A binder for this site on a RidA family protein from a Candidatus Parcubacteria bacterium has to reconcile two kinds of chemistry. The largely helical surface carries exposed hydrophobic side chains, with many aspartates and glutamates beside them. Covering the nonpolar patches is generally favorable, but stripping water from a nearby carboxylate is costly unless it receives a polar partner. Nothing here rests on measurement, as all structures and binding effects are computed predictions.

The target sequence is: MPKKEKPEGIVELEMPSQPFSLCVKIGKNFHFSGTVGEVKDGQVVGDLDEQLDAIFSKMLTALAACDLSVEDIYSATILLSGDMSGYGVVNTEWETMFSVTEIKPRRKAYAVAALPFGALVEIEFDAIRQCDGNGCSCHDLKEDAEVHPGD

The starting design, a helical minibinder of 92 residues, is: MTEEEKQEFLEAMAAEIEVVLADMYALFDKVFAGEATIEEVKEMIEILDYYSKLIAENEVLRNDRKHFNYFATISNYKKFFEKFLKKMEAAQ

Here is the predicted structure of the unmutated complex.
């Protein structure tokens, strides 16, 4: 079974005192912590649109730290504070964020009573290291696994 | 182009793009702080447009994982700054 690992680039993004990892890698899967917008003086900054921009900036930074891009995200969860009234704004921003991808991540969204720091929105996502096409093949073992008698 | 020349090109381009990304991230923070000017945002959009096209139009760059990741990031930030510019101009 693959072991739980912390991506090296994620260590550089973490605050020293936080009681959780920003990302945990298991095999080729990267599991990122839920993210809220920018927090100042214990409160999230901005309206829903501004909070989403900050969340996506943090997601892009975390992906870059793992040598990934939005193309590698396969699953996401969206949490909205209080009700679903912000869902349309989320969908508009989402379409822009994933416009460069061929296959959009699967997703679920729902409302919760509250989020940390009074946030209006929180997003959690998972990514996978995909084959990059540079010699990655499910059949490479046949070409490299040839064993000569008498070796 | 030799494999050594190709690798040197990729490393040089990455170093150049990383400087652009650092400036890009700094401007994003300035927009959130209300400290960015319309001129700074317009200039960044032009810079990001240049680099996104540079990567997309160069076979060596676009087929390299690291540079493809740069392209995706740059494309998303260009769209952020275009949205910011529209909001800033509407407020002026």
């Amino acid at each position: 079974m693959p072991k739980k690992e912390k991506p090296e680039g994620i260590v550089e993004l973490e605050m020293p005192s936080q009681p959780f990892s920003l990302c945990v890698k298991i095999g080729k899967n990267f599991h990122f912590s839920g993210t809220v917008g920018e927090v100042k003086d214990g409160q999230v900054v901005g309206d829903l649109d501004e909070q989403l921009d900050a969340i996506f900036s943090k997601m892009l930074t975390a992906l870059a730290a793992c040598d990934l891009s939005v193309e590698d995200i396969y699953s996401a969860t969206i949490l909205l504070s209080g009700d679903m009234s912000g869902y349309g704004v989320v969908n508009t921003e989402w379409e822009t964020m994933f416009s460069v991808t061929e296959i959009k991540p699967r997703r679920k969204a729902y409302a919760v009573a509250a989020l940390p720091f009074g946030a209006l929105v929180e997003i959690e996502f998972d990514a996978i290291r995909q084959c990059d096409g540079n010699g990655c093949s499910c059949h490479d073992l046949k070409e490299d696994a040839e064993v000569h008698p008498g070796d | 182009m030799t494999e050594e020349e190709k690798q040197e090109f990729l490393e040089a381009m990455a170093a150049e793009i990383e400087v652009v990304l650092a400036d890009m991230y700094a401007l994003f923070d300035k927009v959130f702080a209300g400290e960015a000017t319309i001129e700074e945002v317009k200039e960044m959009i032009e810079i990001l447009d240049y680099y996104s096209k540079l990567i997309a139009e160069n076979e060596v760059l676009r087929n390299d994982r690291k540079h493809f990741n740069y392209f995706a990031t740059i494309s998303n930030y260009k769209k952020f700054f275009e949205k910011f510019l529209k909001k800033m101009e509407a407020a002026q």

The binder docks mainly through its fourth helix. Its Asn76, Tyr77 and Phe80 gather around target Leu60, while its Lys83 and Lys87 form salt bridges with target Asp49. From the first helix, binder Phe28 and Phe32 rest on target Ser57 and Ala54, respectively. Each mutant is compared with the template, meaning the best design up to that point.

With F32R+F68R, the binder is predicted to bind the target more tightly. On the first helix, Arg32 keeps the contact that phenylalanine made with target Ala54 and adds a salt bridge to Glu38 in a target loop. On the fourth helix, Phe68 lay against target Glu71, whereas Arg68 has no persistent partner. Arginine plausibly suits these acidic surroundings better than an aromatic ring does, although this mutant cannot apportion the gain between the two positions. Both replacements enter the template.

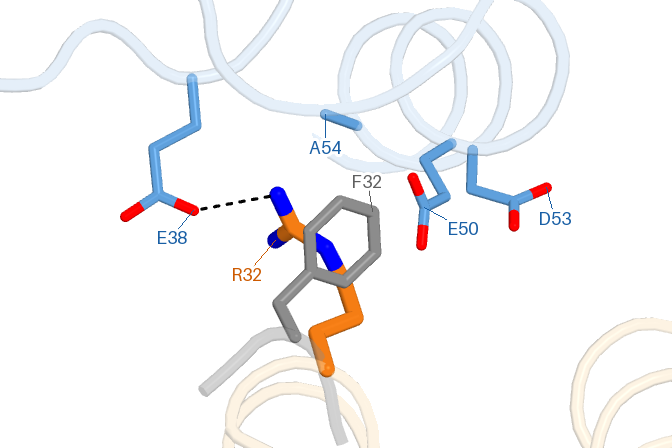
F32R is shown with target Glu38, Glu50, Asp53 and Ala54, with the old side chain in gray, the new one in orange and target residues in blue. The close-ups each come from a single predicted structure, whose polar contacts are dashed; only those that persist from model to model count as bonds in the text.

Introducing A72D is expected to lower binding to the target. Ala72, on the binder's fourth helix, only grazes target Ser69, Val70 and Val100. Aspartate packs against Ser69 and hydrogen-bonds to it, but this may not repay the cost of putting a larger, charged group near two valines on an already acidic surface. The template keeps alanine.

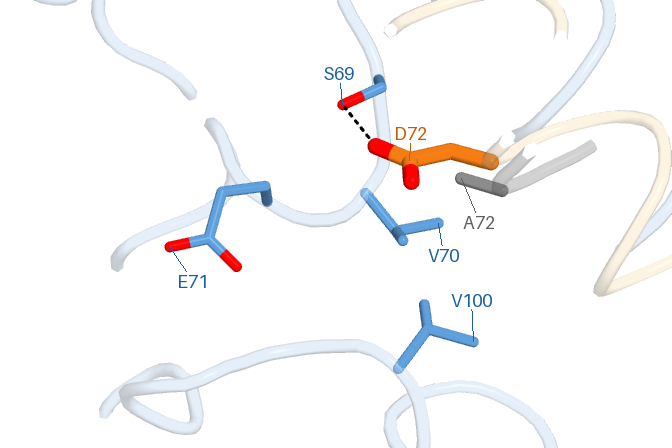
A72D is shown with target Ser69, Val70, Glu71 and Val100.

The R68K mutant binds the target far worse in the prediction. Binder Arg68 has no stable contact, whereas lysine forms a salt bridge with target Glu71 and touches Val100. Elsewhere, binder Arg65 and Phe71 gain packing, while binder Asn69 loses a hydrogen bond to target Asp67 and binder Phe80 loses contact with target Asp53. These mixed changes do not readily explain so large a drop from so conservative a replacement. Arginine is retained.

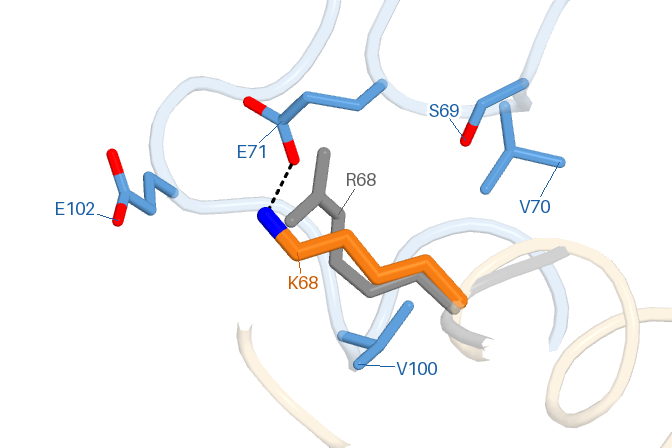
R68K is shown near target Glu71, Val100 and Glu102, with the old binder laid onto the new pose.

Modelling A72D+F80K suggests much poorer binding to the target. Binder Asp72 now hydrogen-bonds to the backbone of target Val70. Further along the same helix, Phe80 packed against target Asp53 and Phe56, whereas lysine gives up Phe56 and hydrogen-bonds to target Ser57 and the Asp53 backbone. The binder shifts, separating its Phe28 from target Ser57 and its Asn69 from target Asp67. Since A72D alone is milder, losing the aromatic ring probably adds to the damage. Neither replacement is kept.

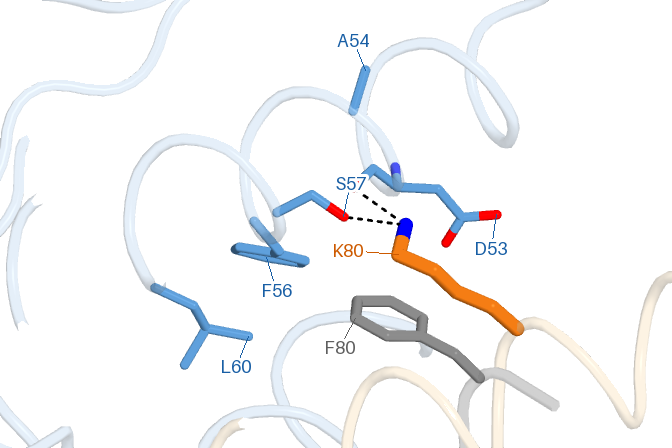
F80K is shown with target Asp53, Phe56, Ser57 and Leu60.

The predicted effect of N76W is to strengthen binding. Asn76, in the middle of the binder's docking helix, contacts only target Leu60 in the template. Tryptophan spreads across target Asp53, Phe56, Ser57, Leu60 and Met97, and its broad indole ring probably covers hydrophobic surface that the small amide left open. Binder Arg68 also acquires a salt bridge with target Glu71, binder Asn69 trades its hydrogen bonds to target Asp67 for one to the Leu68 backbone, and binder Phe80 lets go of target Phe56. Trp76 joins the template.

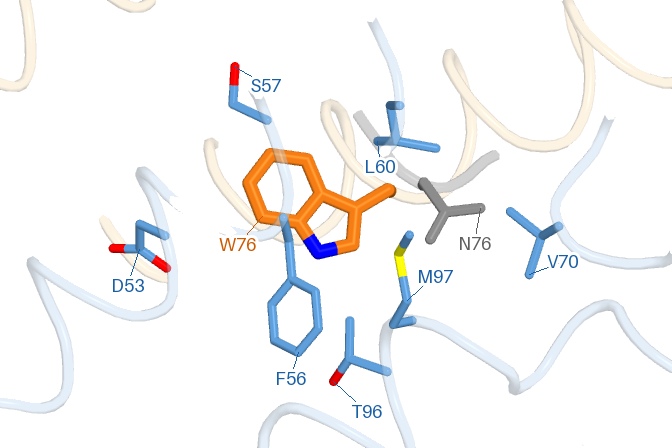
N76W is shown with target Asp53, Phe56, Ser57, Leu60, Thr96 and Met97.

With F80W, the modelled binder appears to bind the target much less tightly. Binder Phe80, a helical turn from Trp76, rests on target Asp53, and tryptophan preserves this contact while adding a hydrogen bond. However, binder Lys83 and Lys87 both lose their salt bridges to target Asp49. The bulkier ring may hold this end of the helix away from its acidic partner. Phenylalanine stays.

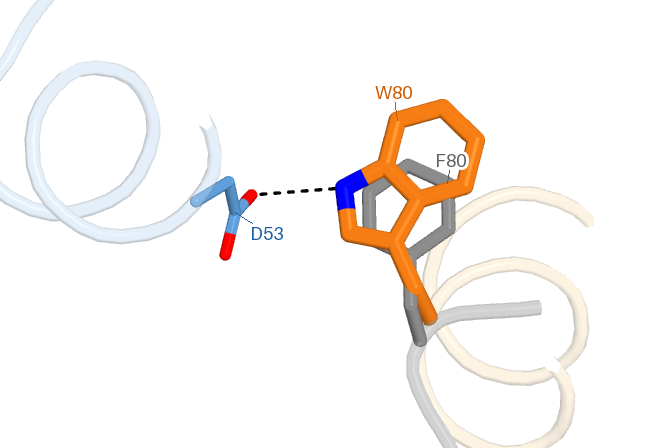
F80W is shown with target Asp53.

Introducing F28H+W76Y is predicted to lower binding sharply. Binder His28 exchanges the packing of phenylalanine on target Ser57 for a hydrogen bond to Asp53. Binder Tyr76 also hydrogen-bonds to Asp53 and still reaches target Phe56, Leu60 and Met97, but it no longer covers Ser57. Binder Tyr77 leaves target Leu60, and the lysine bridges to target Asp49 are lost. The new hydrogen bonds seem a poor return for the lost packing and ion pairs, though neither replacement can be blamed individually. The template is unchanged.

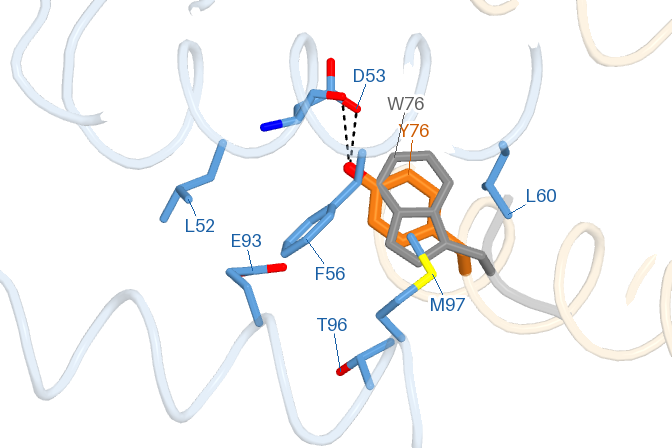
W76Y is shown with target Asp53, Phe56, Leu60 and Met97.

For the N69L mutant, the computed result is better binding. Asn69, early in the binder's fourth helix, touches target Ser69 and hydrogen-bonds to the backbone of target Leu68. Leucine gives up that bond, keeps the Ser69 contact and reaches target Leu63 and Ala64. Burying these aliphatic groups is probably worth more than a hydrogen bond that water can also supply. Leu69 is carried forward.

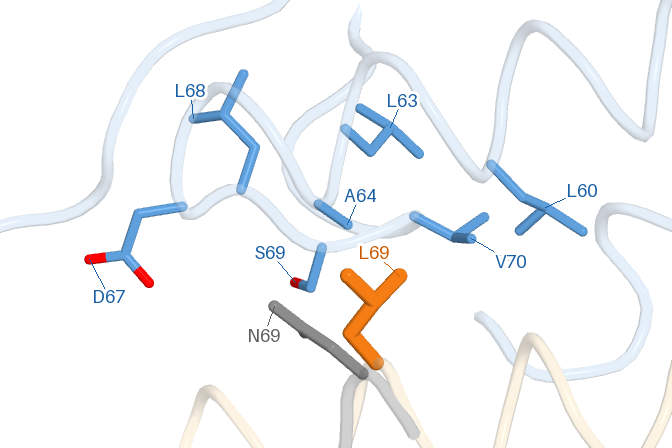
N69L is shown with target Leu63, Ala64, Leu68 and Ser69.

Modelling R32Y+R68N suggests poorer binding to the target. The binder loses the salt bridges from Arg32 to target Glu38 and from Arg68 to target Glu71. Tyr32 instead hydrogen-bonds to the backbone at target Glu50 and Ala54, while Asn68 only brushes target Ser69. Binder Phe71 also leaves target Val100. Removing two positive charges that face an acidic surface is a likely cause, and both arginines remain in the template.

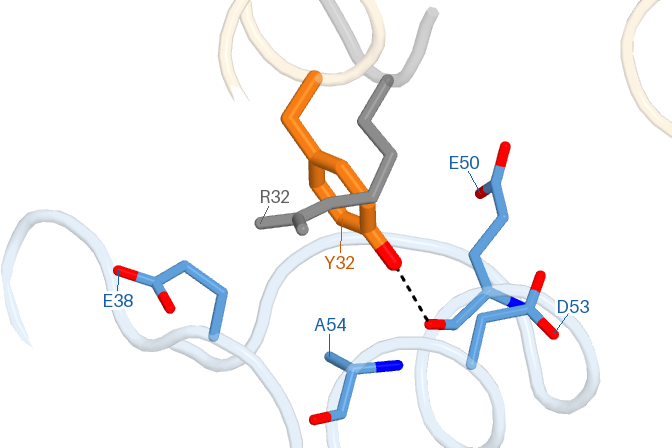
R32Y is shown with target Glu38, Glu50, Asp53 and Ala54.

The expected effect of A72L+K79F is to weaken binding greatly. Both positions lie on the docking helix, where Leu72 adds target Val100 to the Val70 contact of alanine, and Phe79 rests on target Thr96 as lysine did. The binder moves, however, and contact is lost between its Leu69 and target Leu63, its Phe71 and target Val100, and its Trp76 and target Thr96. Crowding at position 72 would fit the aspartate results too, but the role of Phe79 cannot be separated. Both replacements are dropped.

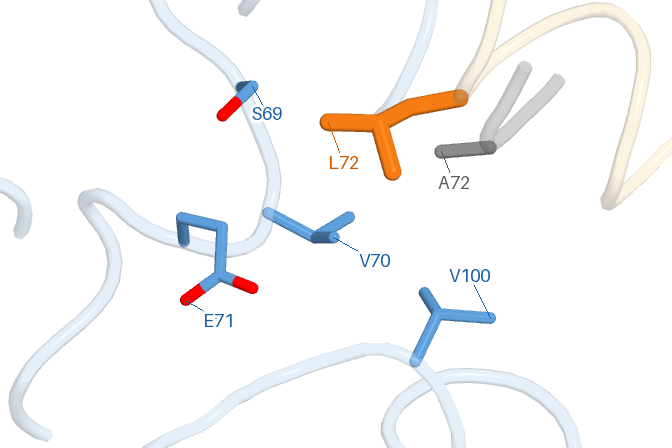
A72L is shown with target Ser69, Val70, Glu71 and Val100.

With F28L, the binder is computed to bind the target less tightly. Phe28 reaches from the binder's first helix to target Ser57, whereas leucine makes no lasting contact. Binder Tyr77 also comes away from target Leu60, as it did in the mutant containing His28. The phenyl ring may therefore both touch the target and help to position Tyr77. It is retained.

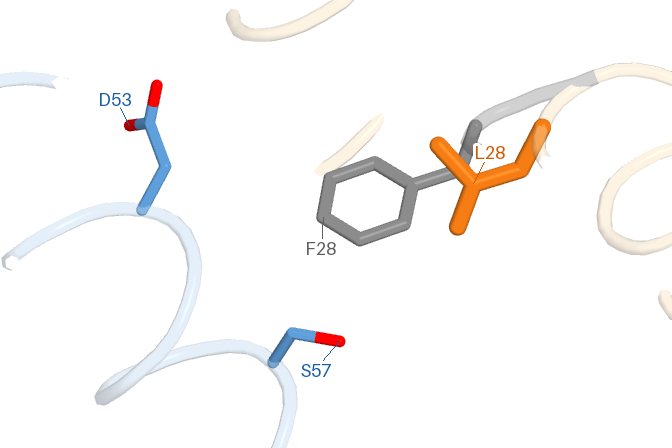
F28L is shown with target Asp53 and Ser57.

Introducing F71H is predicted to leave binding essentially intact. Phe71, on the binder's fourth helix, leans on Val100 in a target loop, while histidine finds no consistent partner. That hydrophobic contact appears to be peripheral and to contribute little. With no clear gain, the template keeps phenylalanine.

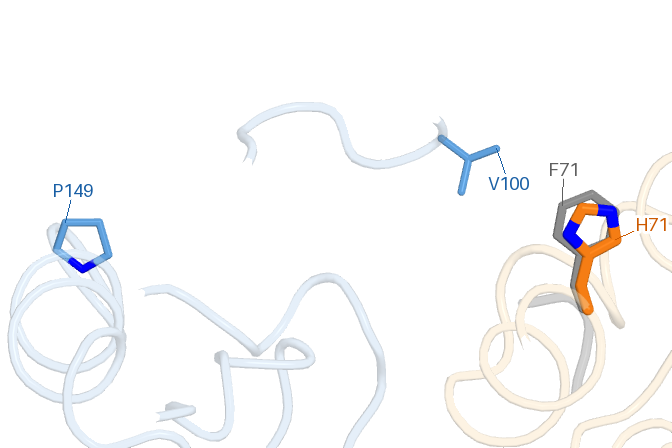
F71H is shown with target Val100 and Pro149.

The R62A mutant binds about as well as the template in the model. Position 62 lies on the binder's third helix, and neither arginine nor alanine engages the target steadily. A positive charge without a partner evidently adds little here. The replacement is not adopted.

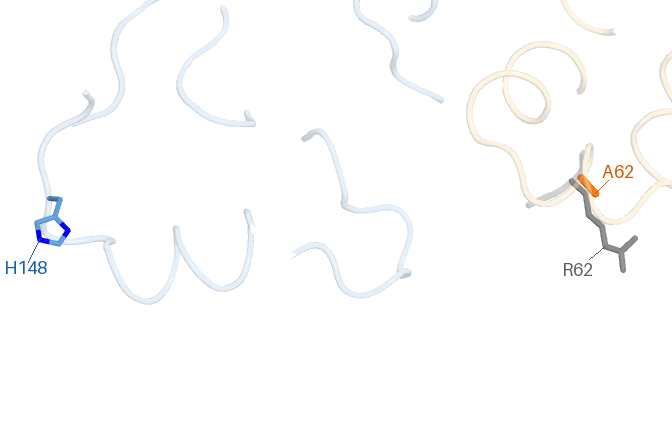
R62A is shown with target His148.

Modelling N63W+K79L points to poorer binding. Position 63, also on the binder's third helix, stays free of stable target contacts as either asparagine or tryptophan. Binder Leu79 touches target Thr96 just as lysine does. The contacts thus leave the decline unexplained, although an exposed tryptophan or the loss of a positive charge could contribute. Neither replacement enters the template.

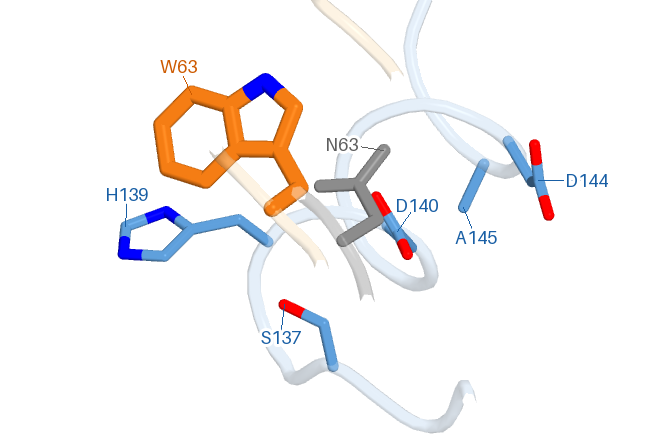
N63W is shown with target Ser137, His139, Asp140, Asp144 and Ala145.

The predicted effect of R32Q is to weaken binding severely. Binder Arg32 pairs with target Glu38, whereas the shorter, neutral glutamine holds no steady contact. Added packing of binder Arg68 on target Glu71 does not compensate. This single replacement supports the inference that charge and reach matter at position 32, in agreement with the phenylalanine and tyrosine variants. Arginine stays.

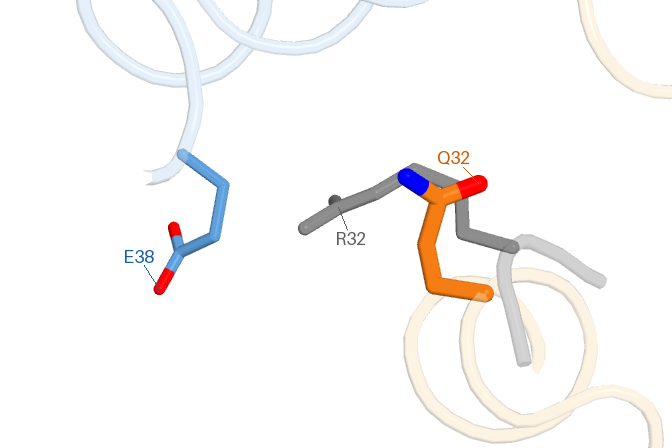
R32Q is shown with target Glu38.

The best design overall carries F32R+F68R+N69L+N76W. It is predicted to bind far better than the starting design, and its interface is modelled with confidence.

Its sequence is: MTEEEKQEFLEAMAAEIEVVLADMYALFDKVRAGEATIEEVKEMIEILDYYSKLIAENEVLRNDRKHRLYFATISWYKKFFEKFLKKMEAAQ

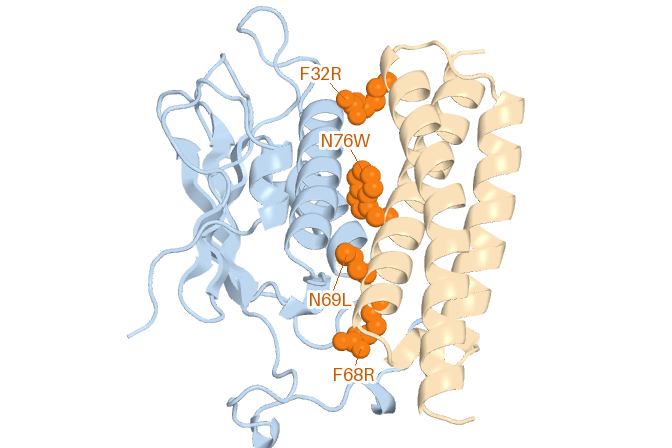
The final complex is shown with the target in pale blue, the binder in pale orange and the side chains that differ from the start as orange spheres.

For this target, the predictions favor a hydrophobic center bordered by positive charges. At the center, they favor a broad tryptophan at binder position 76 over target Phe56, Leu60 and Met97, and an aliphatic leucine at 69 against target Leu63 and Ala64. Phenylalanine is preferred at binder positions 28 and 80, and small alanine at 72, facing target Val70. Around the rim, they favor binder Arg32 for target Glu38 and binder Arg68, rather than lysine, near target Glu71. Binder Tyr77, hydrogen-bonded to target Ser57, and binder Lys83, paired with target Asp49, Asp53 and Glu93, also carry the modelled interface, although neither is varied. Binder positions 62 and 71 appear tolerant.

The predictions disfavor a neutral residue at binder position 32, an acidic and perhaps any bulky one at 72, and a larger ring at 80. Hydrophobic replacements of binder Lys79 appear only in unfavorable pairs, so the case against them is tentative. A new hydrogen bond or salt bridge does not by itself ensure better predicted binding, especially when existing packing or ion pairs are lost in exchange.